User: The target is a MafI family immunity protein from Marinobacter: MSARLTAQQVSKALFDADPMNTCCRENDCFDEYDYVAEAVTERLAEGLSLDQALVEEISKWFFDGAHFDVSRLTLAFKLLREEW
The starting nanobody, numbered sequentially like the target, is: QVQLVESGGGLVQPGGSLRLSCAASRSLSSYDVSGWYRQAPGKERESVASHIGIGTTSYADSVKGRFTISRDNAKNTVYLQMNSLKPEDTAVYYCTTLWSDDYDLSWGQGTQVTVSS

The two are predicted to dock like this:
Amino acid sequence: MSARLTAQQVSKALFDADPMNTCCRENDCFDEYDYVAEAVTERLAEGLSLDQALVEEISKWFFDGAHFDVSRLTLAFKLLREEW
Amino acid sequence: QVQLVESGGGLVQPGGSLRLSCAASRSLSSYDVSGWYRQAPGKERESVASHIGIGTTSYADSVKGRFTISRDNAKNTVYLQMNSLKPEDTAVYYCTTLWSDDYDLSWGQGTQVTVSS
Repeated sequence: MSARLTAQQVSKALFDADPMNTCCRENDCFDEYDYVAEAVTERLAEGLSLDQALVEEISKWFFDGAHFDVSRLTLAFKLLREEW
Repeated sequence: QVQLVESGGGLVQPGGSLRLSCAASRSLSSYDVSGWYRQAPGKERESVASHIGIGTTSYADSVKGRFTISRDNAKNTVYLQMNSLKPEDTAVYYCTTLWSDDYDLSWGQGTQVTVSS
């Protein structure tokens, strides 16, 4: 990853992927992942990798710091890696 | 085409231990996310352990304190050490890797673990 990701980029990827099945698109909750995205960018600035930052923050915000099925994040990761 | 091959499953008595291995045909890096899942008959597949980044691990509550995931990138192998096994741990165990360069998710074919007296 050579470019710094912004909170806006992270929020958009999470909104589009909706890994937590919040139905944010159906309910027009465009800001559903904004706080998670900001936290992810803070972790990246601290030196964490994207996979670590995203997994840790999703765990904190949606699972109270507990274990969850990381495969749920596959599409979000692909969108952030700009494979398209 | 990436292959993940599990080994180390088998029949064990309650309270016993097993160590599962997962050999990858592609080089593992510290940025890949490794995991172990299990599926018991008639149940949904569940994530039991994840190894993220350099050494962050997490475990399902049902296995916490008994199972340990580890990864040896030099050997391209992921391990699941299972101690204090219980009958409810009986399942097919699958290893996974979420590859950091393209974020594709690879799955092994599974290895059977049976805990029975």

Expert: Every structure and effect on binding described here comes from computation, not experiment.

User: Would you expect S30R to help this binder engage the target?

Expert: No, predicted engagement seems unaffected. Neither serine nor arginine at this CDR1 position makes steady contact with the target, so the added charge has no evident partner. The starting design remains the incumbent.

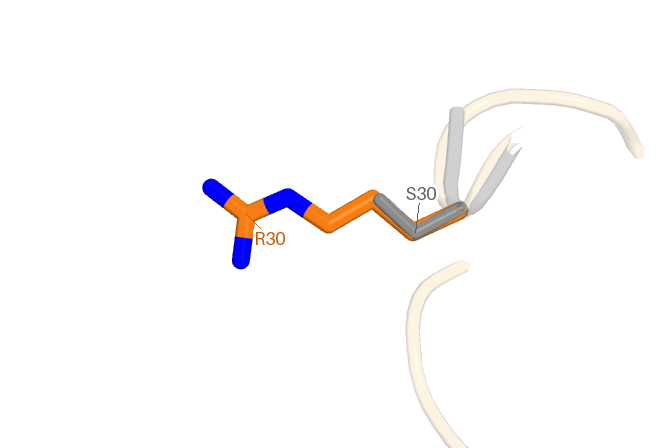
S30R, with no target residue near enough to draw; close-ups show old side chains gray, new ones orange and target residues blue. Here and below, any dashes link polar atoms that lie close in one sampled model; the description keeps to bonds found in a majority of the models.

User: True or false: T56S with S58T strengthens binding.

Expert: False; predicted binding is essentially unchanged. Both CDR2 substitutions preserve a hydroxyl. T58 hydrogen-bonds to and rests against target H67 as serine did, while position 56 still grazes target E56 but no longer Q52. Elsewhere, CDR1 gains backbone hydrogen bonds and binder D104 loses its salt bridge to target K78. Neither substitution is kept.

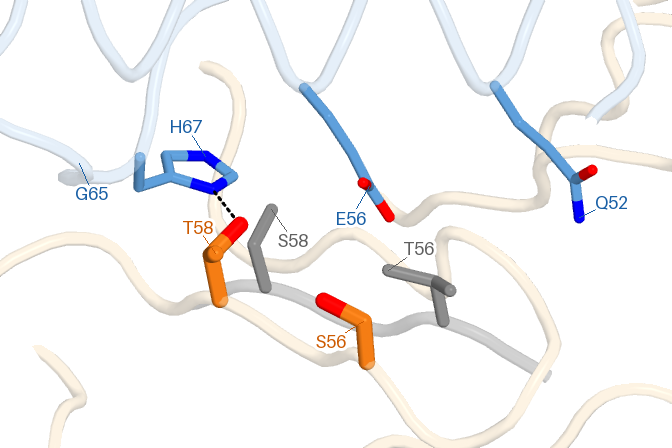
T56S and S58T with target Q52, E56, G65 and H67.

User: Would S29L be a gain or a loss for binding?

Expert: Neither one, by prediction. This CDR1 position has no lasting target contact before or after. A backbone hydrogen bond appears between binder G53 and target D51 without evident benefit, and the incumbent stays.

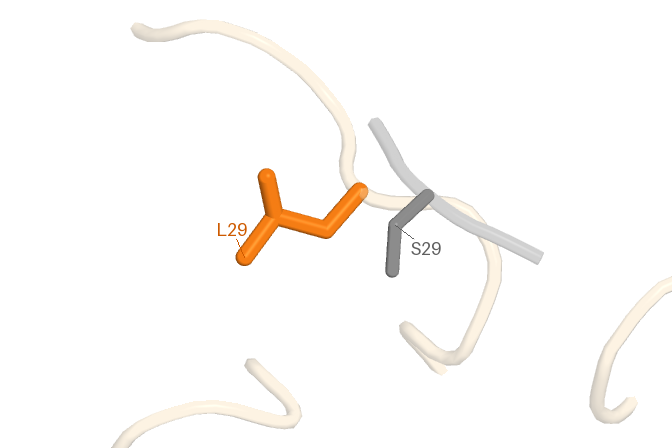
S29L, with no target residue near enough to draw.

User: Would you expect Y31S to help?

Expert: Yes, it should help, according to the model. The CDR1 tyrosine lay against target S49, whereas serine only brushes S49 and D51. Less contact doesn't explain a gain, though a small polar residue may fit this polar edge more easily. Y31S enters the incumbent.

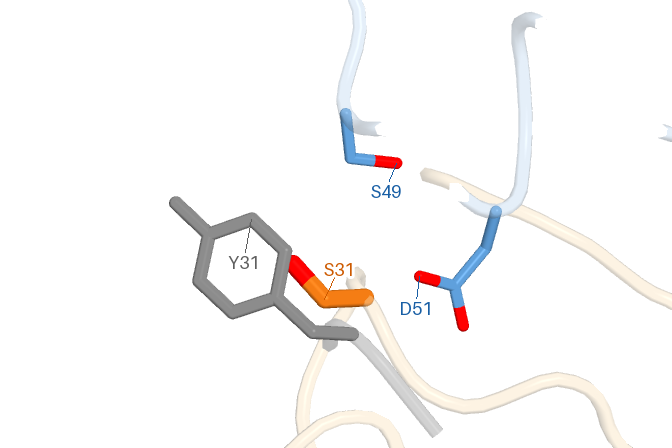
Y31S with target S49 and D51.

User: True or false: adding S29L and V33N in CDR1 strengthens binding.

Expert: True, predicted binding improves. Position 29 still has no steady contact. V33 pressed against target D51, while N33 lightly touches D51, V55, V70 and F77. Binder D32 now hydrogen-bonds to target S49 and sits against D51, despite their like charges. An amide plausibly suits that acidic neighbor better than valine, but S29L was neutral alone only before Y31S, so the credit stays shared. Both are carried forward.

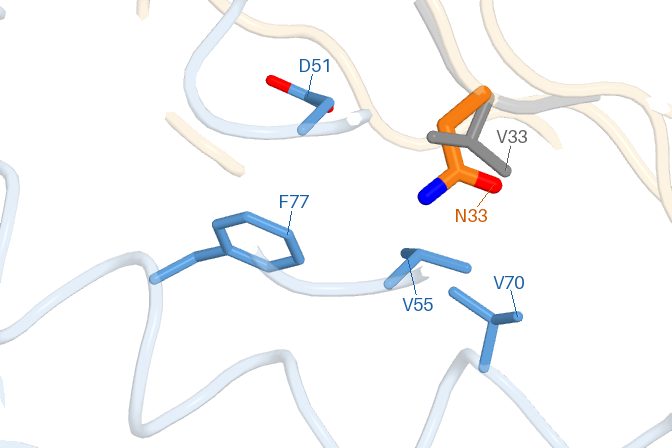
V33N with target D51, V55, V70 and F77.

User: Would D32Y be a gain or a loss?

Expert: A large predicted loss. Tyrosine removes the negative charge beside target D51, but also replaces the aspartate that bonded to S49, and the complex can no longer be modelled reliably. The ring may be too bulky here. The incumbent stands.

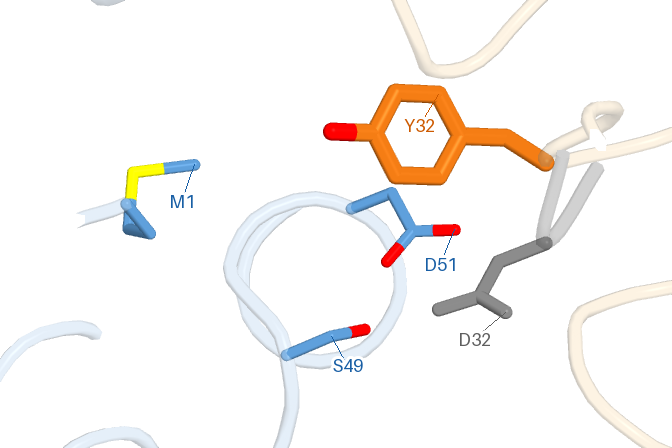
D32Y with target M1, S49 and D51.

User: Would you expect I52F in CDR2 to help?

Expert: No, it should hinder engagement severely, the model suggests. I52 nestles against target D51, Q52 and V55. Phenylalanine retains only the last two, and binder Y103 also loses its packing against D51. A flat ring seems a poor substitute for the compact branched chain, so I52 stays.

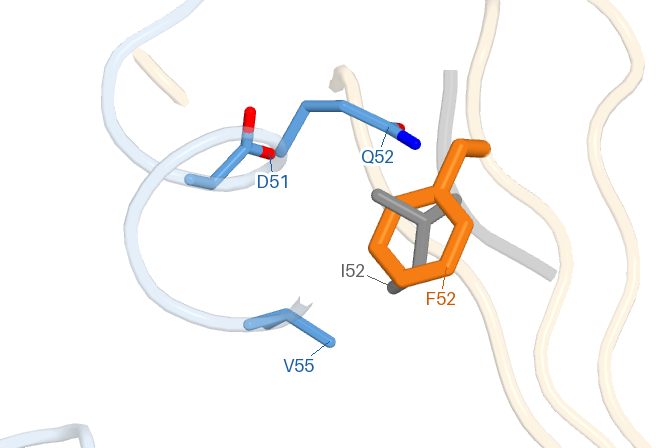
I52F with target D51, Q52 and V55.

User: True or false: Y103V strengthens binding.

Expert: False; predicted binding gets weaker. In CDR3, Y103 contacts target L50, D51, F77, K78, R81 and W84, and hydrogen-bonds to D51. Valine, short and lacking a hydroxyl, reaches only K78. Binder T56 gains a hydrogen bond to target E56, but binder D32 loses its bond to S49. Tyrosine is retained.

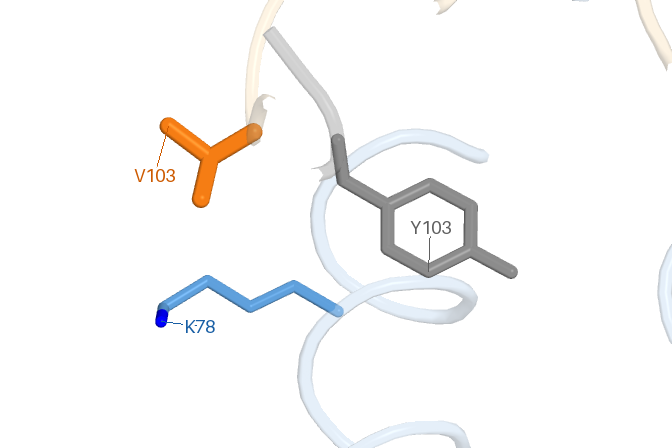
Y103V with target K78, the old binder laid onto the new pose.

User: Would D32K with Y103R be a gain or a loss?

Expert: A large predicted loss, with no dependable binding pose. Lysine might have complemented target D51, but it replaces the partner of S49, while arginine trades a well-seated ring for a positive charge near target K78 and R81. Either could be responsible, and neither is kept.

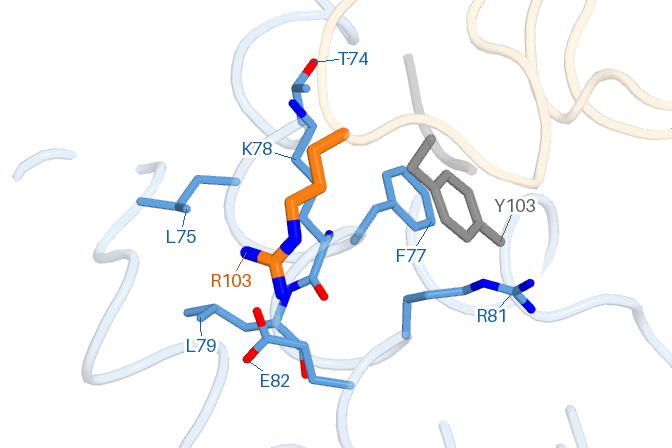
Y103R laid onto the earlier pose, with target residues including F77, K78 and R81.

User: Would you expect D32S to help?

Expert: No, it is predicted to hinder engagement. Serine removes the like-charge pairing and hydrogen-bonds to target D51, but gives up the bond to S49. Aspartate may be worth more, through that bond or by shaping CDR1, than its repulsion costs. D32 stays.

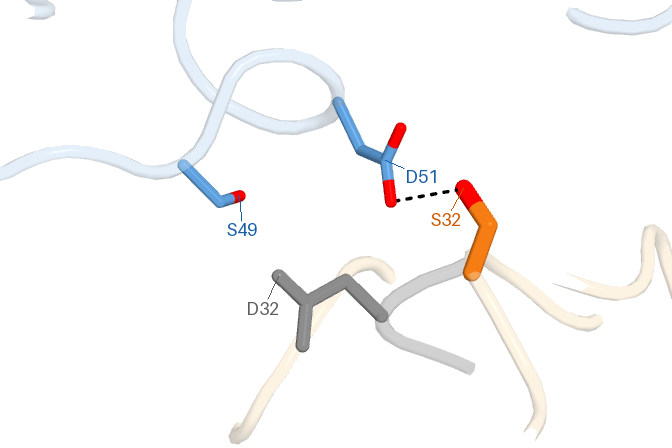
D32S with target S49 and D51.

User: True or false: S100Y in CDR3 strengthens binding.

Expert: False; modelled binding weakens. S100 just grazes target D51, while tyrosine leans against R81. Binder N33 gains a hydrogen bond to D51 and I52 reaches target V70, as binder D32 loses its contacts. These shifts don't clearly explain the decline. The incumbent is unchanged.

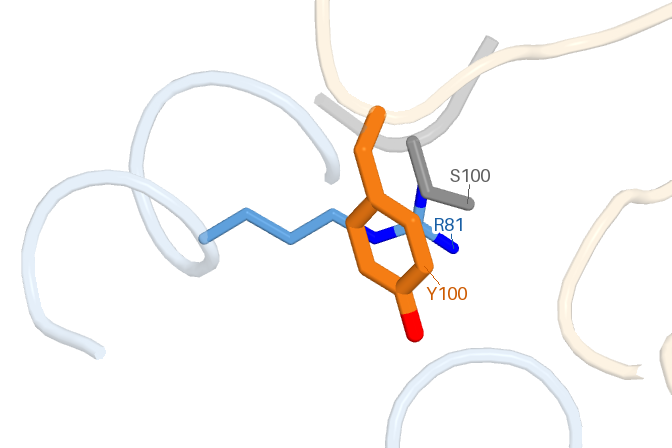
S100Y with target R81, the old binder laid onto the new pose.

User: Would D104A be a gain or a loss?

Expert: A predicted loss. This CDR3 aspartate only skims target K78 in the incumbent, and alanine makes no steady contact. Opposite charges attract even without close contact, which may explain the cost. D104 remains.

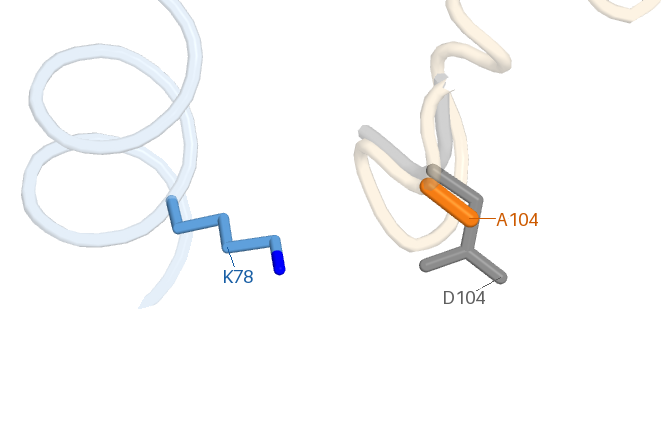
D104A with target K78.

User: Would you expect D32R to help?

Expert: No, the prediction is much poorer engagement. Arginine forms a salt bridge with target D51, and binder Y37 gains a hydrogen bond to target S71. However, the bond to S49 goes, binder Y103 loses its hold on D51, and I52 leaves target Q52. The long side chain seems to win its charge pair at the expense of other contacts, and it is dropped.

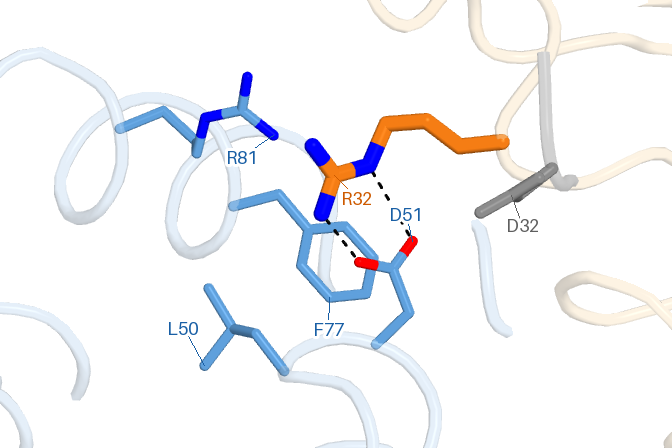
D32R with target L50, D51, F77 and R81, the old binder laid onto the new pose.

User: True or false: I52L with Y59R strengthens binding.

Expert: False; computed binding gets weaker. In CDR2, leucine keeps target V55 but loses D51 and Q52, while position 59 only brushes target H67 either way. Altered branching at 52 is a plausible cause, though the pair isn't separated. Both are discarded.

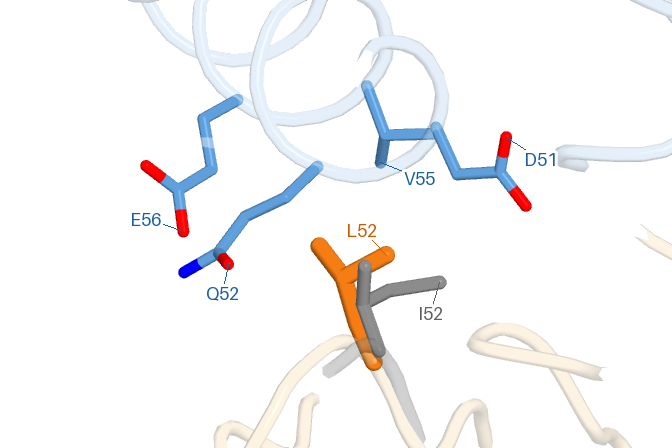
I52L with target D51, Q52, V55 and E56.

User: Would D101G be a gain or a loss?

Expert: A large predicted loss. D101 in CDR3 hydrogen-bonds to target R81 through its backbone. Glycine could do that too, yet the variant has no trustworthy pose. Added loop flexibility or the missing negative charge near R81 may be responsible. D101 stays.

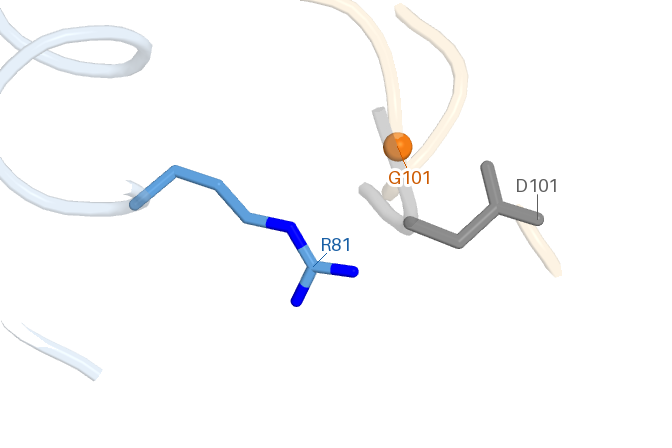
D101G laid onto the earlier pose, with target R81.

User: Would you expect Y103I to help?

Expert: No, it is expected to hinder engagement greatly. Like valine, isoleucine touches only target K78, giving up tyrosine's broad packing and its hydrogen bond to D51. Hydrophobicity alone appears insufficient here, and the incumbent holds.

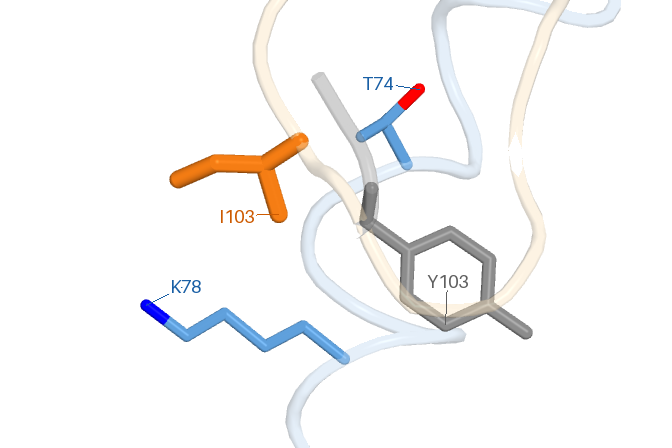
Y103I with target T74 and K78, the old binder laid onto the new pose.

User: True or false: G53Y with S58N strengthens binding.

Expert: False; predicted binding is far weaker, and the binder's placement becomes uncertain. In CDR2, G53 lies lightly against target Q52, while S58 holds target H67 through backbone and side-chain hydrogen bonds. A ring might crowd the first site, or an amide disturb the second. Neither is adopted.

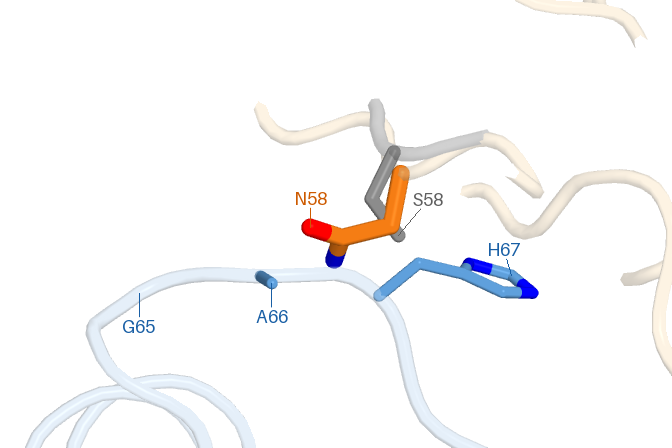
S58N laid onto the earlier pose, with target G65, A66 and H67.

User: Would N33I with S58D be a gain or a loss?

Expert: A loss, by prediction. I33 sits more firmly against target D51, V70 and F77 than asparagine did, but cannot offer D51 a side-chain hydrogen bond. D58 keeps a hydrogen bond to target H67 but loses the backbone one, and binder D32 loses its contacts. The blame can't be divided, and both are dropped.

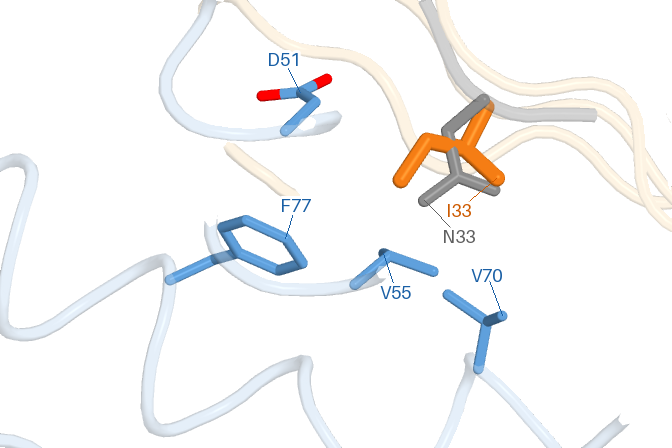
N33I with target D51, V55, V70 and F77.

User: Would you expect L28I to help?

Expert: Yes, the model says it should. Neither residue at this CDR1 position steadily touches the target, so the effect is probably indirect, through loop shape. Binder N33 now rests against and hydrogen-bonds to target D51, I52 reaches target V70, and binder D32 leaves S49 and the like-charged D51. Similar shifts accompanied the loss with S100Y, so they aren't a full explanation. L28I joins the incumbent.

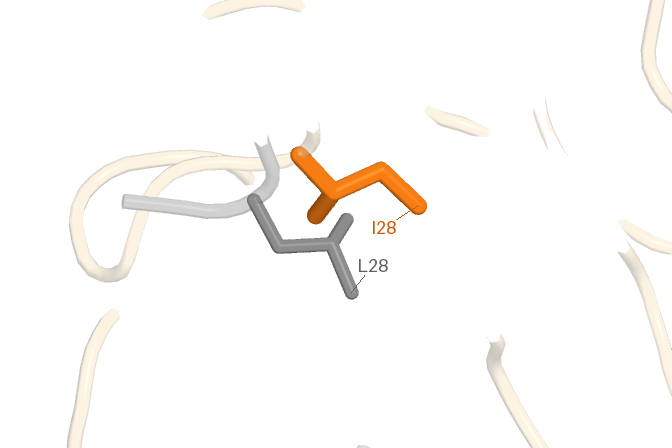
L28I, with no target residue near enough to draw.

User: Which design is best overall, and what does this target want?

Expert: The best carries L28I, S29L, Y31S and V33N, all in CDR1. It has a confidently modelled interface and is predicted to bind far better than the start: QVQLVESGGGLVQPGGSLRLSCAASRSILSSDNSGWYRQAPGKERESVASHIGIGTTSYADSVKGRFTISRDNAKNTVYLQMNSLKPEDTAVYYCTTLWSDDYDLSWGQGTQVTVSS

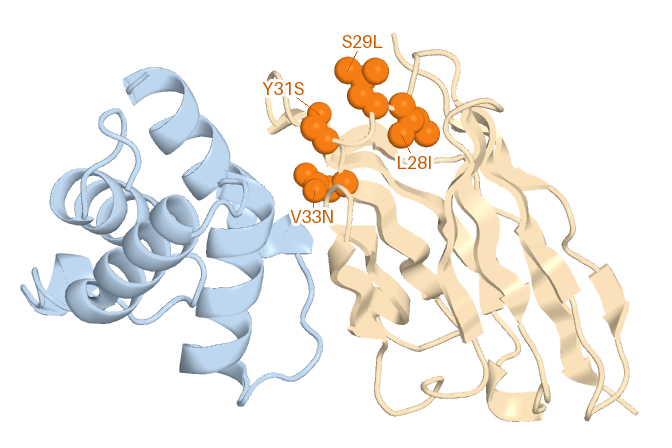
The final complex, with the target pale blue, the binder pale orange and substituted side chains as orange spheres.

The predictions favor neutral hydrogen-bonding partners for target D51, supplied by binder N33 and Y103, with the tyrosine ring also covering target F77 and R81. Binder L98 adds packing against F77, and isoleucine at 52 fits target D51, Q52, V55 and V70.

They also favor aspartates at binder 101 and 104, facing target R81 and K78, the latter in a salt bridge. Binder hydroxyls complete the interface: framework Y37 bonds to target D69, framework S47 and CDR2 S58 to H67, and T56 to E56. In CDR1, the preference is for isoleucine at 28, a small residue at 31 and aspartate at 32, although D32's final role may be indirect.

The predictions argue against aliphatic replacements for Y103, rings at binder 32, 52 or 100, removing the acids at 101 or 104, and placing a long positive side chain at 32 simply to pair with target D51.